# Nanobody design against a DUF86 domain-containing protein

The target is a DUF86 domain-containing protein from Eubacteriales.

Target sequence: MNEDRLLAVIADMSESIEQLKQCRIILESKEEDETSIFITYGLKQLFVESFITVEDFTSIMLKELKRFKIGIDMRQGLSILLENHIIDERQNDFLNAARLLRNRISHRYKEPSREELMAFVKNQEDSFDEILTVMKRQLIK

Starting nanobody (VHH), numbered sequentially rather than by an antibody scheme: QLQLVESGGGLVQAGGSMRLSCAASRNPDLVIYGWHRQAPGKQRELVAKILDDLTNYADSVKGRFTISRDNTKNTVYLQMNSLKVEDTAVYYCAARDLRTGESYWGQGTQVTVSS

All structures and binding effects described here are predicted by computation, and none is measured in the laboratory.

## G101R

Gly101, in the binder's CDR3, has no side chain and makes no lasting contact with the target. In the G101R variant, predicted recognition of the target is better than in the starting nanobody, and this design becomes the baseline.

Arg101 hydrogen-bonds to the backbone of target Asp4 and lies against target Leu7. The gain probably comes from reaching a helix that glycine cannot, with a side chain that offers both an aliphatic stem and a polar tip.

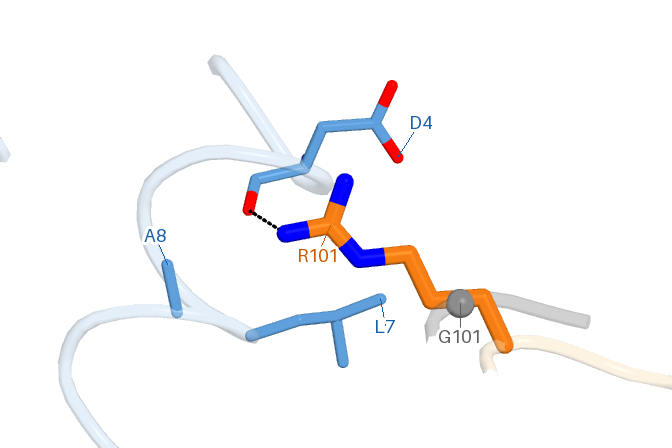
G101R with target Asp4, Leu7 and Ala8, showing the old residue in gray, the new one in orange and the target's residues in blue. Each close-up shows one of several predicted models, with close polar atoms joined by dashes; the text follows the consensus of the predictions, so the two can differ.

## R101K

This mutation keeps the positive charge of binder Arg101, which contacts target Asp4 and Leu7. With R101K in place, the binder is predicted to underperform the baseline, so arginine stays.

Lys101 forms a salt bridge with target Asp4 but lacks the backbone hydrogen bond and the Leu7 contact. Elsewhere, binder Leu30, Ile32 and Asp52 lose packing, while binder Leu51 picks up target Leu139. Charge alone seems insufficient here, and arginine's broad guanidinium group may fit the helix better.

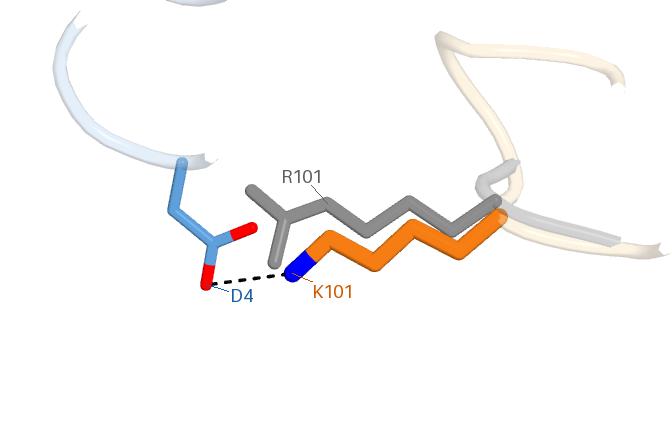
R101K beside target Asp4, with the old binder overlaid on the new pose.

## R99L

Arg99, in the binder's CDR3, only grazes target Ala11 and Ser14. Next to the baseline, the R99L variant is predicted to bind far worse, and it is dropped.

Leu99 has no persistent contact. Binder Leu30, Asp52 and Leu98 lose packing against target Ala11, Lys136 and Leu139, respectively, although binder Arg101 gains a salt bridge to target Asp4. Arg99's own contacts do not explain so large a loss; it may support the loop's shape or the overall charge match.

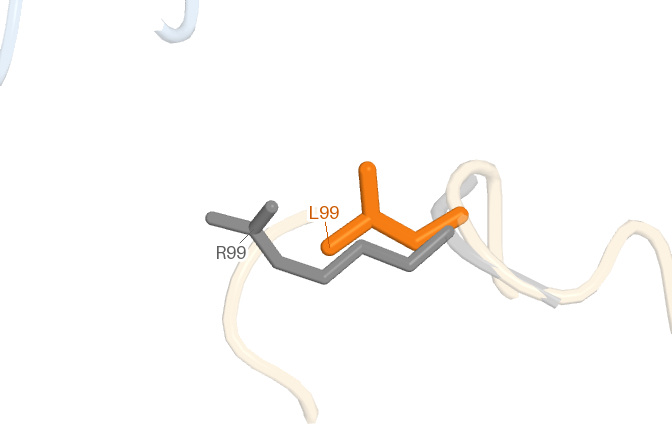
R99L, with the old binder overlaid on the new pose and no target residue near enough to draw.

## L30W

Leu30, in the binder's CDR1, rests against target Ala11. For the binder carrying L30W, the modelled association is disfavored relative to the baseline, and leucine is retained.

Trp30 contacts target Ile10 and Lys136 instead, and binder Leu51 gains target Ile140. However, binder Asp52 loses its packing with target Lys136, as does binder Leu98 with target Leu139. The bulky indole may make its contacts at its neighbors' expense.

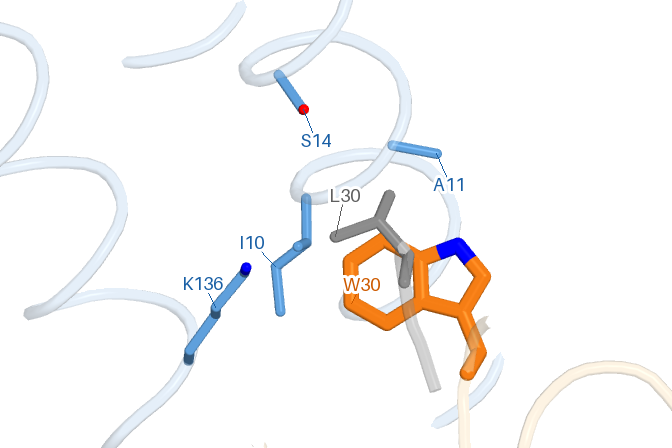
L30W with target Ile10, Ala11, Ser14 and Lys136.

## R96P

Arg96, in the binder's CDR3, forms a salt bridge with target Glu3. In the R96P variant, computed recognition of the target is far poorer, and the baseline stands.

Pro96 does not engage the target. Binder Leu30 gains target Ile10, while binder Asp52 loses packing with target Lys136. Removing a charge pair at the target's acidic N-terminal end is a likely cause, but proline also restricts the backbone and may distort CDR3. This design cannot separate the two effects.

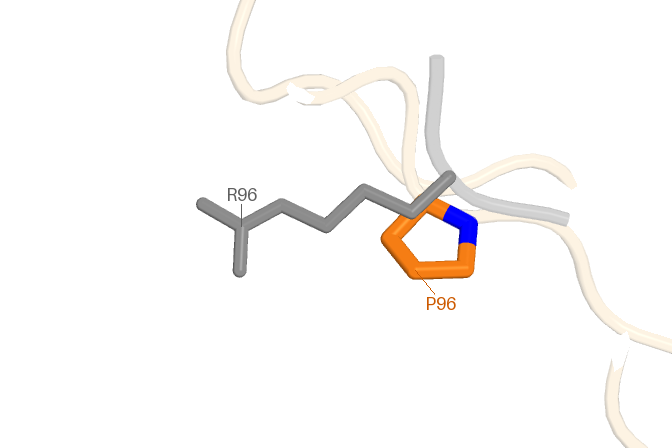
R96P, with the old binder superposed on the new pose and no target residue within drawing range.

## D52Q

Asp52, in the binder's CDR2, sits against target Lys136 and forms a salt bridge with it. With D52Q in place, the binder is expected to fall far short of the baseline, so aspartate stays.

Gln52 still lies against that lysine, but a neutral hydrogen bond replaces the salt bridge. Binder Leu51 shifts from target Lys136 to Leu139, binder Leu30 and Ile32 lose their packing, and binder Arg101 pairs with target Asp4. The result suggests that hydrogen bonding cannot stand in for the negative charge.

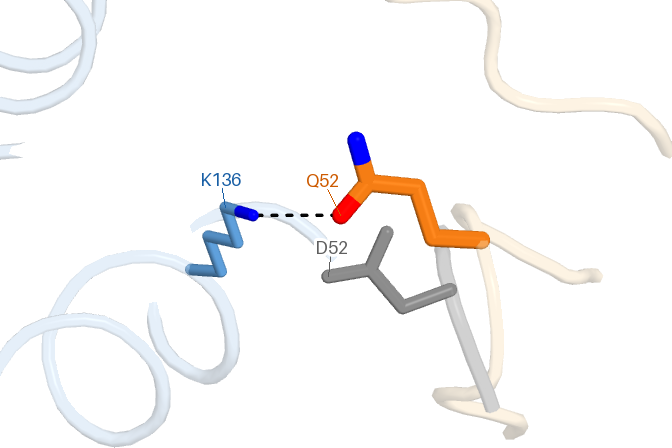
D52Q with target Lys136.

## I32V

Ile32, in the binder's CDR1, contacts target Leu139, and valine shortens it by one carbon. Next to the baseline, the I32V variant binds better in the prediction. The baseline now carries G101R and I32V.

Val32 contacts target Ile140, and packing spreads elsewhere: binder Leu51 reaches target Ile140, binder Arg96 reaches target Leu7, and binder Leu98 reaches target Ile10. A smaller side chain that is still branched and hydrophobic may let all three loops settle more closely onto the helices.

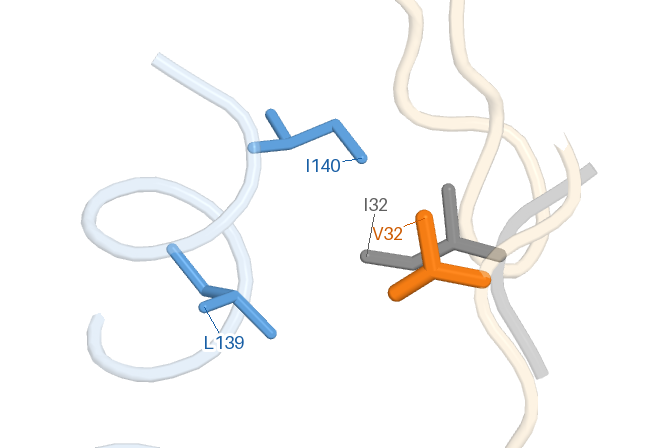
I32V with target Leu139 and Ile140.

## D52G

This mutation removes the side chain of binder Asp52, the salt-bridge partner of target Lys136. For the binder carrying D52G, predicted association is strongly disfavored relative to the baseline, and the mutation is not kept.

Gly52 makes no stable contact, and the only other change is that binder Arg101 gains target Ala8. With the rest of the interface preserved, the missing interaction with the lysine is the simplest explanation, though added loop flexibility could contribute.

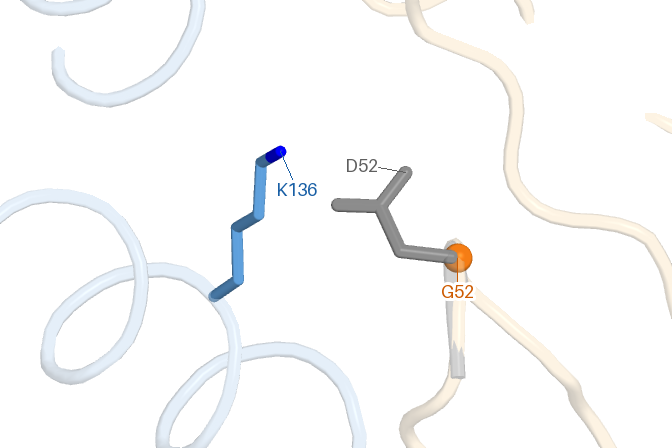
D52G with target Lys136.

## D52Y

Here a large, neutral aromatic residue replaces binder Asp52 opposite target Lys136. In the D52Y variant, recognition is predicted to be far poorer than in the baseline, which is unchanged.

The modelling gives no reliable placement for this variant, so its contacts cannot be described. Amide, glycine and aromatic replacements all lose heavily, which points to the feature they all lack, the negative charge.

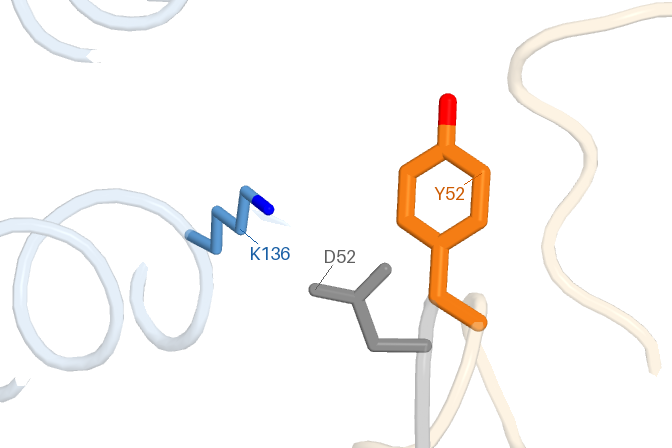
D52Y with target Lys136.

## L54Y

Leu54, in the binder's CDR2, lies against target Lys136 and Arg137. With L54Y in place, the binder is predicted to underperform the baseline by a wide margin, and leucine stays.

The bound arrangement is too uncertain for contacts to explain the loss. One possibility is that leucine fits the aliphatic stems of these charged residues, whereas a larger, rigid ring does not.

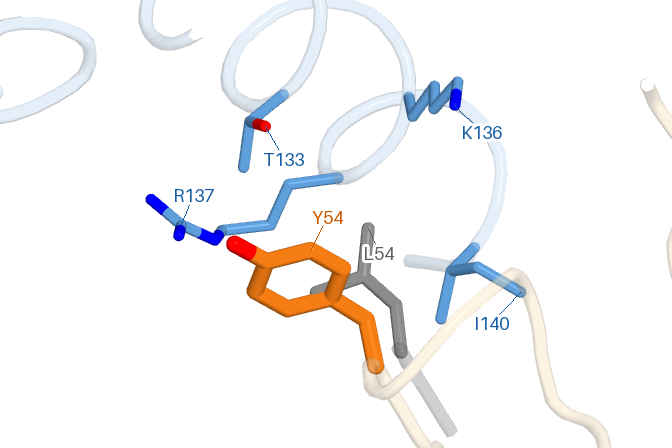
L54Y with target Thr133, Lys136, Arg137 and Ile140.

## T55F

Thr55, in the binder's CDR2, makes only glancing contact with target Ile140. Next to the baseline, the T55F variant is computed to bind about equally well, and it is not carried forward.

Phe55 also just brushes that isoleucine. The position seems too peripheral for extra hydrophobic surface to become useful packing.

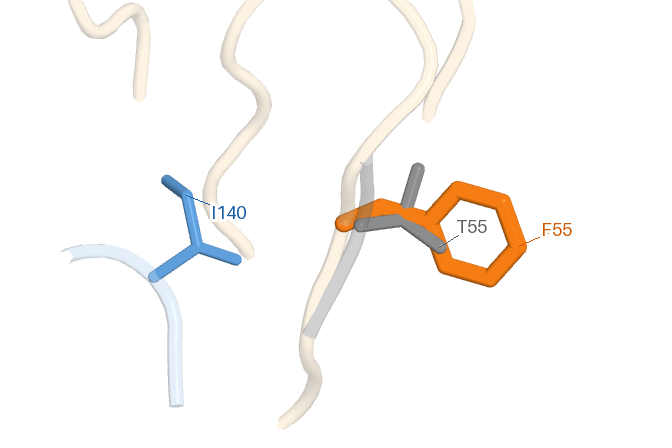
T55F with target Ile140.

## L98V

Leu98, in the binder's CDR3, touches a hydrophobic patch formed by target Leu7, Ile10 and Leu139. For the binder carrying L98V, modelled association is favored over the baseline. L98V joins G101R and I32V in the new baseline.

Val98 keeps target Leu7 and Ile10, while binder Val32 takes over target Leu139. Binder Lys49 gains a hydrogen bond to the backbone of target Lys141, and binder Arg96 gains a salt bridge with target Glu3, although binder Leu30 eases off target Ala11. As at position 32, trimming a hydrophobic side chain appears to help other residues seat.

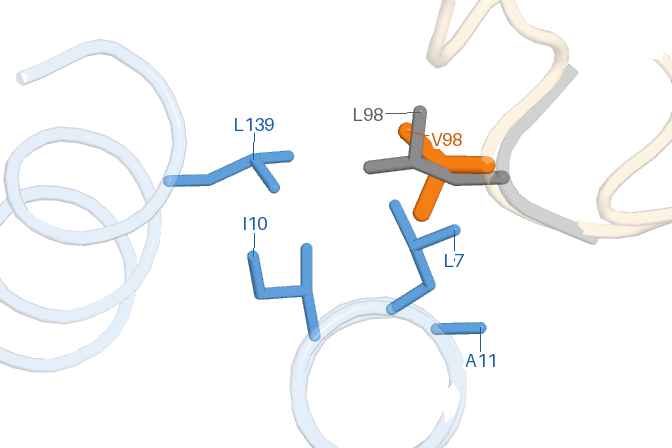
L98V with target Leu7, Ile10, Ala11 and Leu139.

## D29N

Asp29, in the binder's CDR1, has no sustained contact with the target, and asparagine removes its charge. In the D29N variant, predicted recognition is essentially unchanged, so the baseline keeps aspartate.

Asn29 is equally unengaged, and a new contact between binder Val98 and target Ala11 brings no clear benefit. Unlike binder Asp52, this aspartate has no steady partner, which probably makes its charge dispensable.

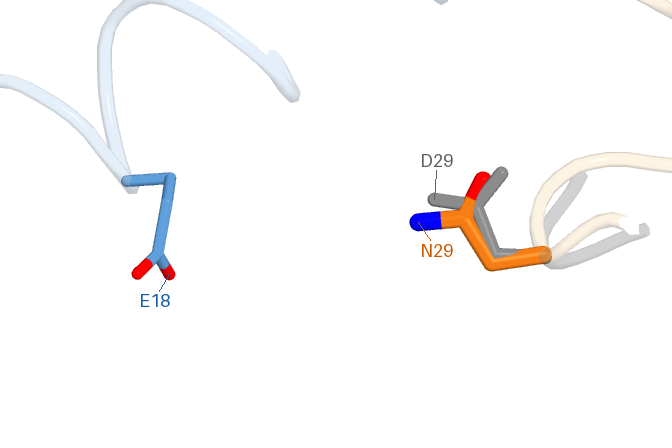
D29N with target Glu18.

## L30D

In the current baseline, binder Leu30 only skims target Ala11, Ser14 and Lys136. With L30D in place, the binder is expected to perform far below the baseline, and the mutation is discarded.

Asp30 hydrogen-bonds to target Ser14 and forms a salt bridge with target Lys136, and binder Leu54 gains target Ile140. Meanwhile, binder Val32 loses target Leu139, and binder Lys49 and Asn56 lose contacts with target Lys141. The new polar bonds may not repay the cost of desolvating a carboxylate. As with tryptophan, new contacts at position 30 coincide with losses elsewhere, suggesting that leucine suits the overall fit.

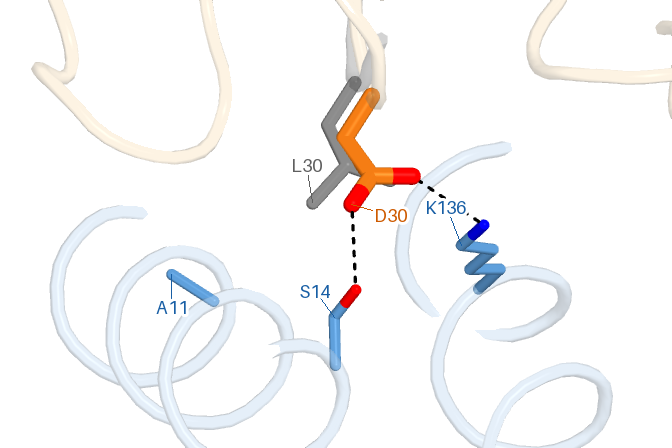
L30D with target Ala11, Ser14 and Lys136.

## P28V

Pro28, in the binder's CDR1, makes no regular contact with the target. Next to the baseline, the P28V variant is predicted to bind about as well, and proline is kept.

Val28 also stays clear of the target, and no other contacts change. The interface apparently does not depend on proline's rigidity here.

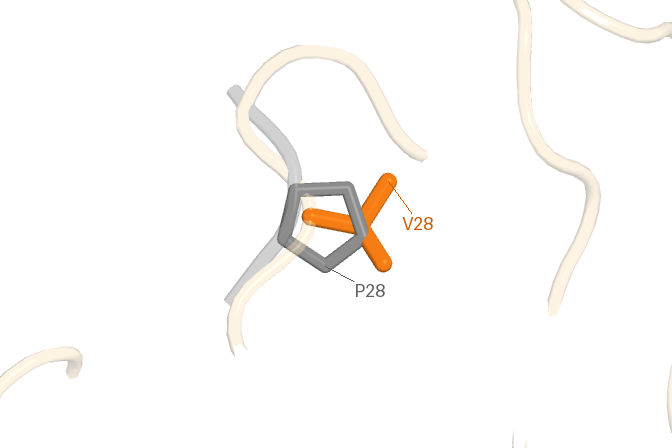
P28V, with no target residue close enough to draw.

## D97L

Binder Asp97 lies between two contacting CDR3 residues but does not itself hold the target. For the binder carrying D97L, computed association is on par with the baseline, and the mutation is not adopted.

Leu97 finds no partner either, although binder Val98 gains target Ala11. The side chain probably points away from the interface, which would explain why so large a chemical change is tolerated.

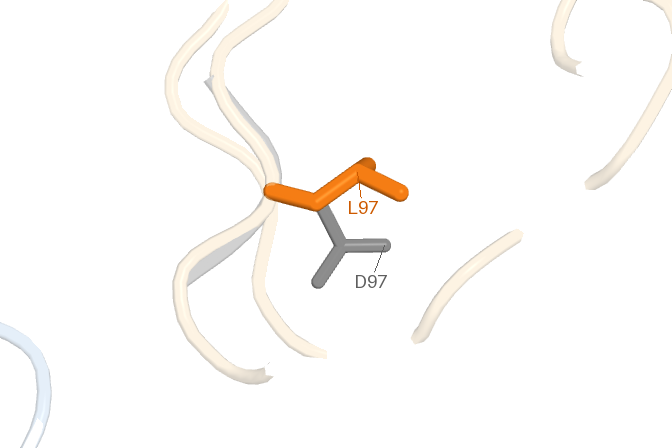
D97L, with no target residue near enough to show.

## Final design: G101R, I32V and L98V

The best design overall carries these three mutations. It is predicted to bind far better than the starting nanobody, and its interface is modelled with confidence.

Final sequence: QLQLVESGGGLVQAGGSMRLSCAASRNPDLVVYGWHRQAPGKQRELVAKILDDLTNYADSVKGRFTISRDNTKNTVYLQMNSLKVEDTAVYYCAARDVRTRESYWGQGTQVTVSS

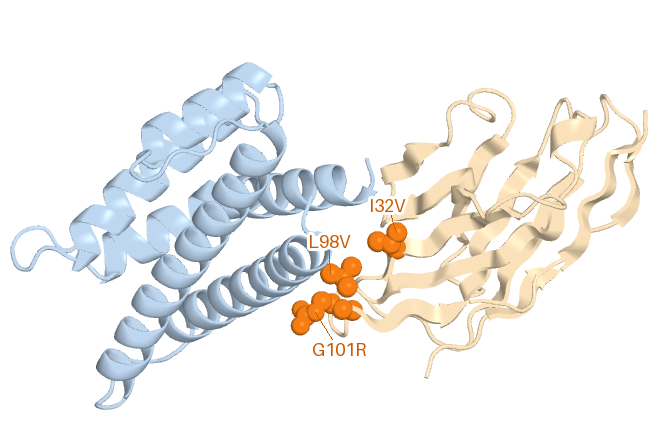
The whole final complex, with the target in pale blue, the binder in pale orange and the side chains from I32V, L98V and G101R as orange spheres.

## What the predictions favor

On the target's N-terminal helix, the predictions favor CDR3 arginines around a compact hydrophobic residue. Binder Arg96 pairs with target Glu3 and Asp4, binder Val98 covers target Leu7 and Ile10, and binder Arg101 lies along target Asp4 and Leu7, where it does better than glycine or lysine.

At the target's C-terminal end, they favor a negative charge at binder position 52, facing target Lys136, with binder Leu51 against the same lysine and binder Leu54 across target Thr133, Lys136 and Arg137. Binder Val32 covers target Leu139. Binder Lys49 and Asn56 hydrogen-bond to the target's terminal backbone, though they and Leu51 are untested by mutation. At both 32 and 98, valine is preferred to the larger original residue.

The changes to avoid in the binder, by these predictions, are neutralizing Asp52, placing tyrosine at 54 or proline at 96, and putting bulk or negative charge at 30. Arg99 is also worth keeping despite its faint contacts. The mutations tried at binder positions 28, 29, 55 and 97 make little difference to predicted binding.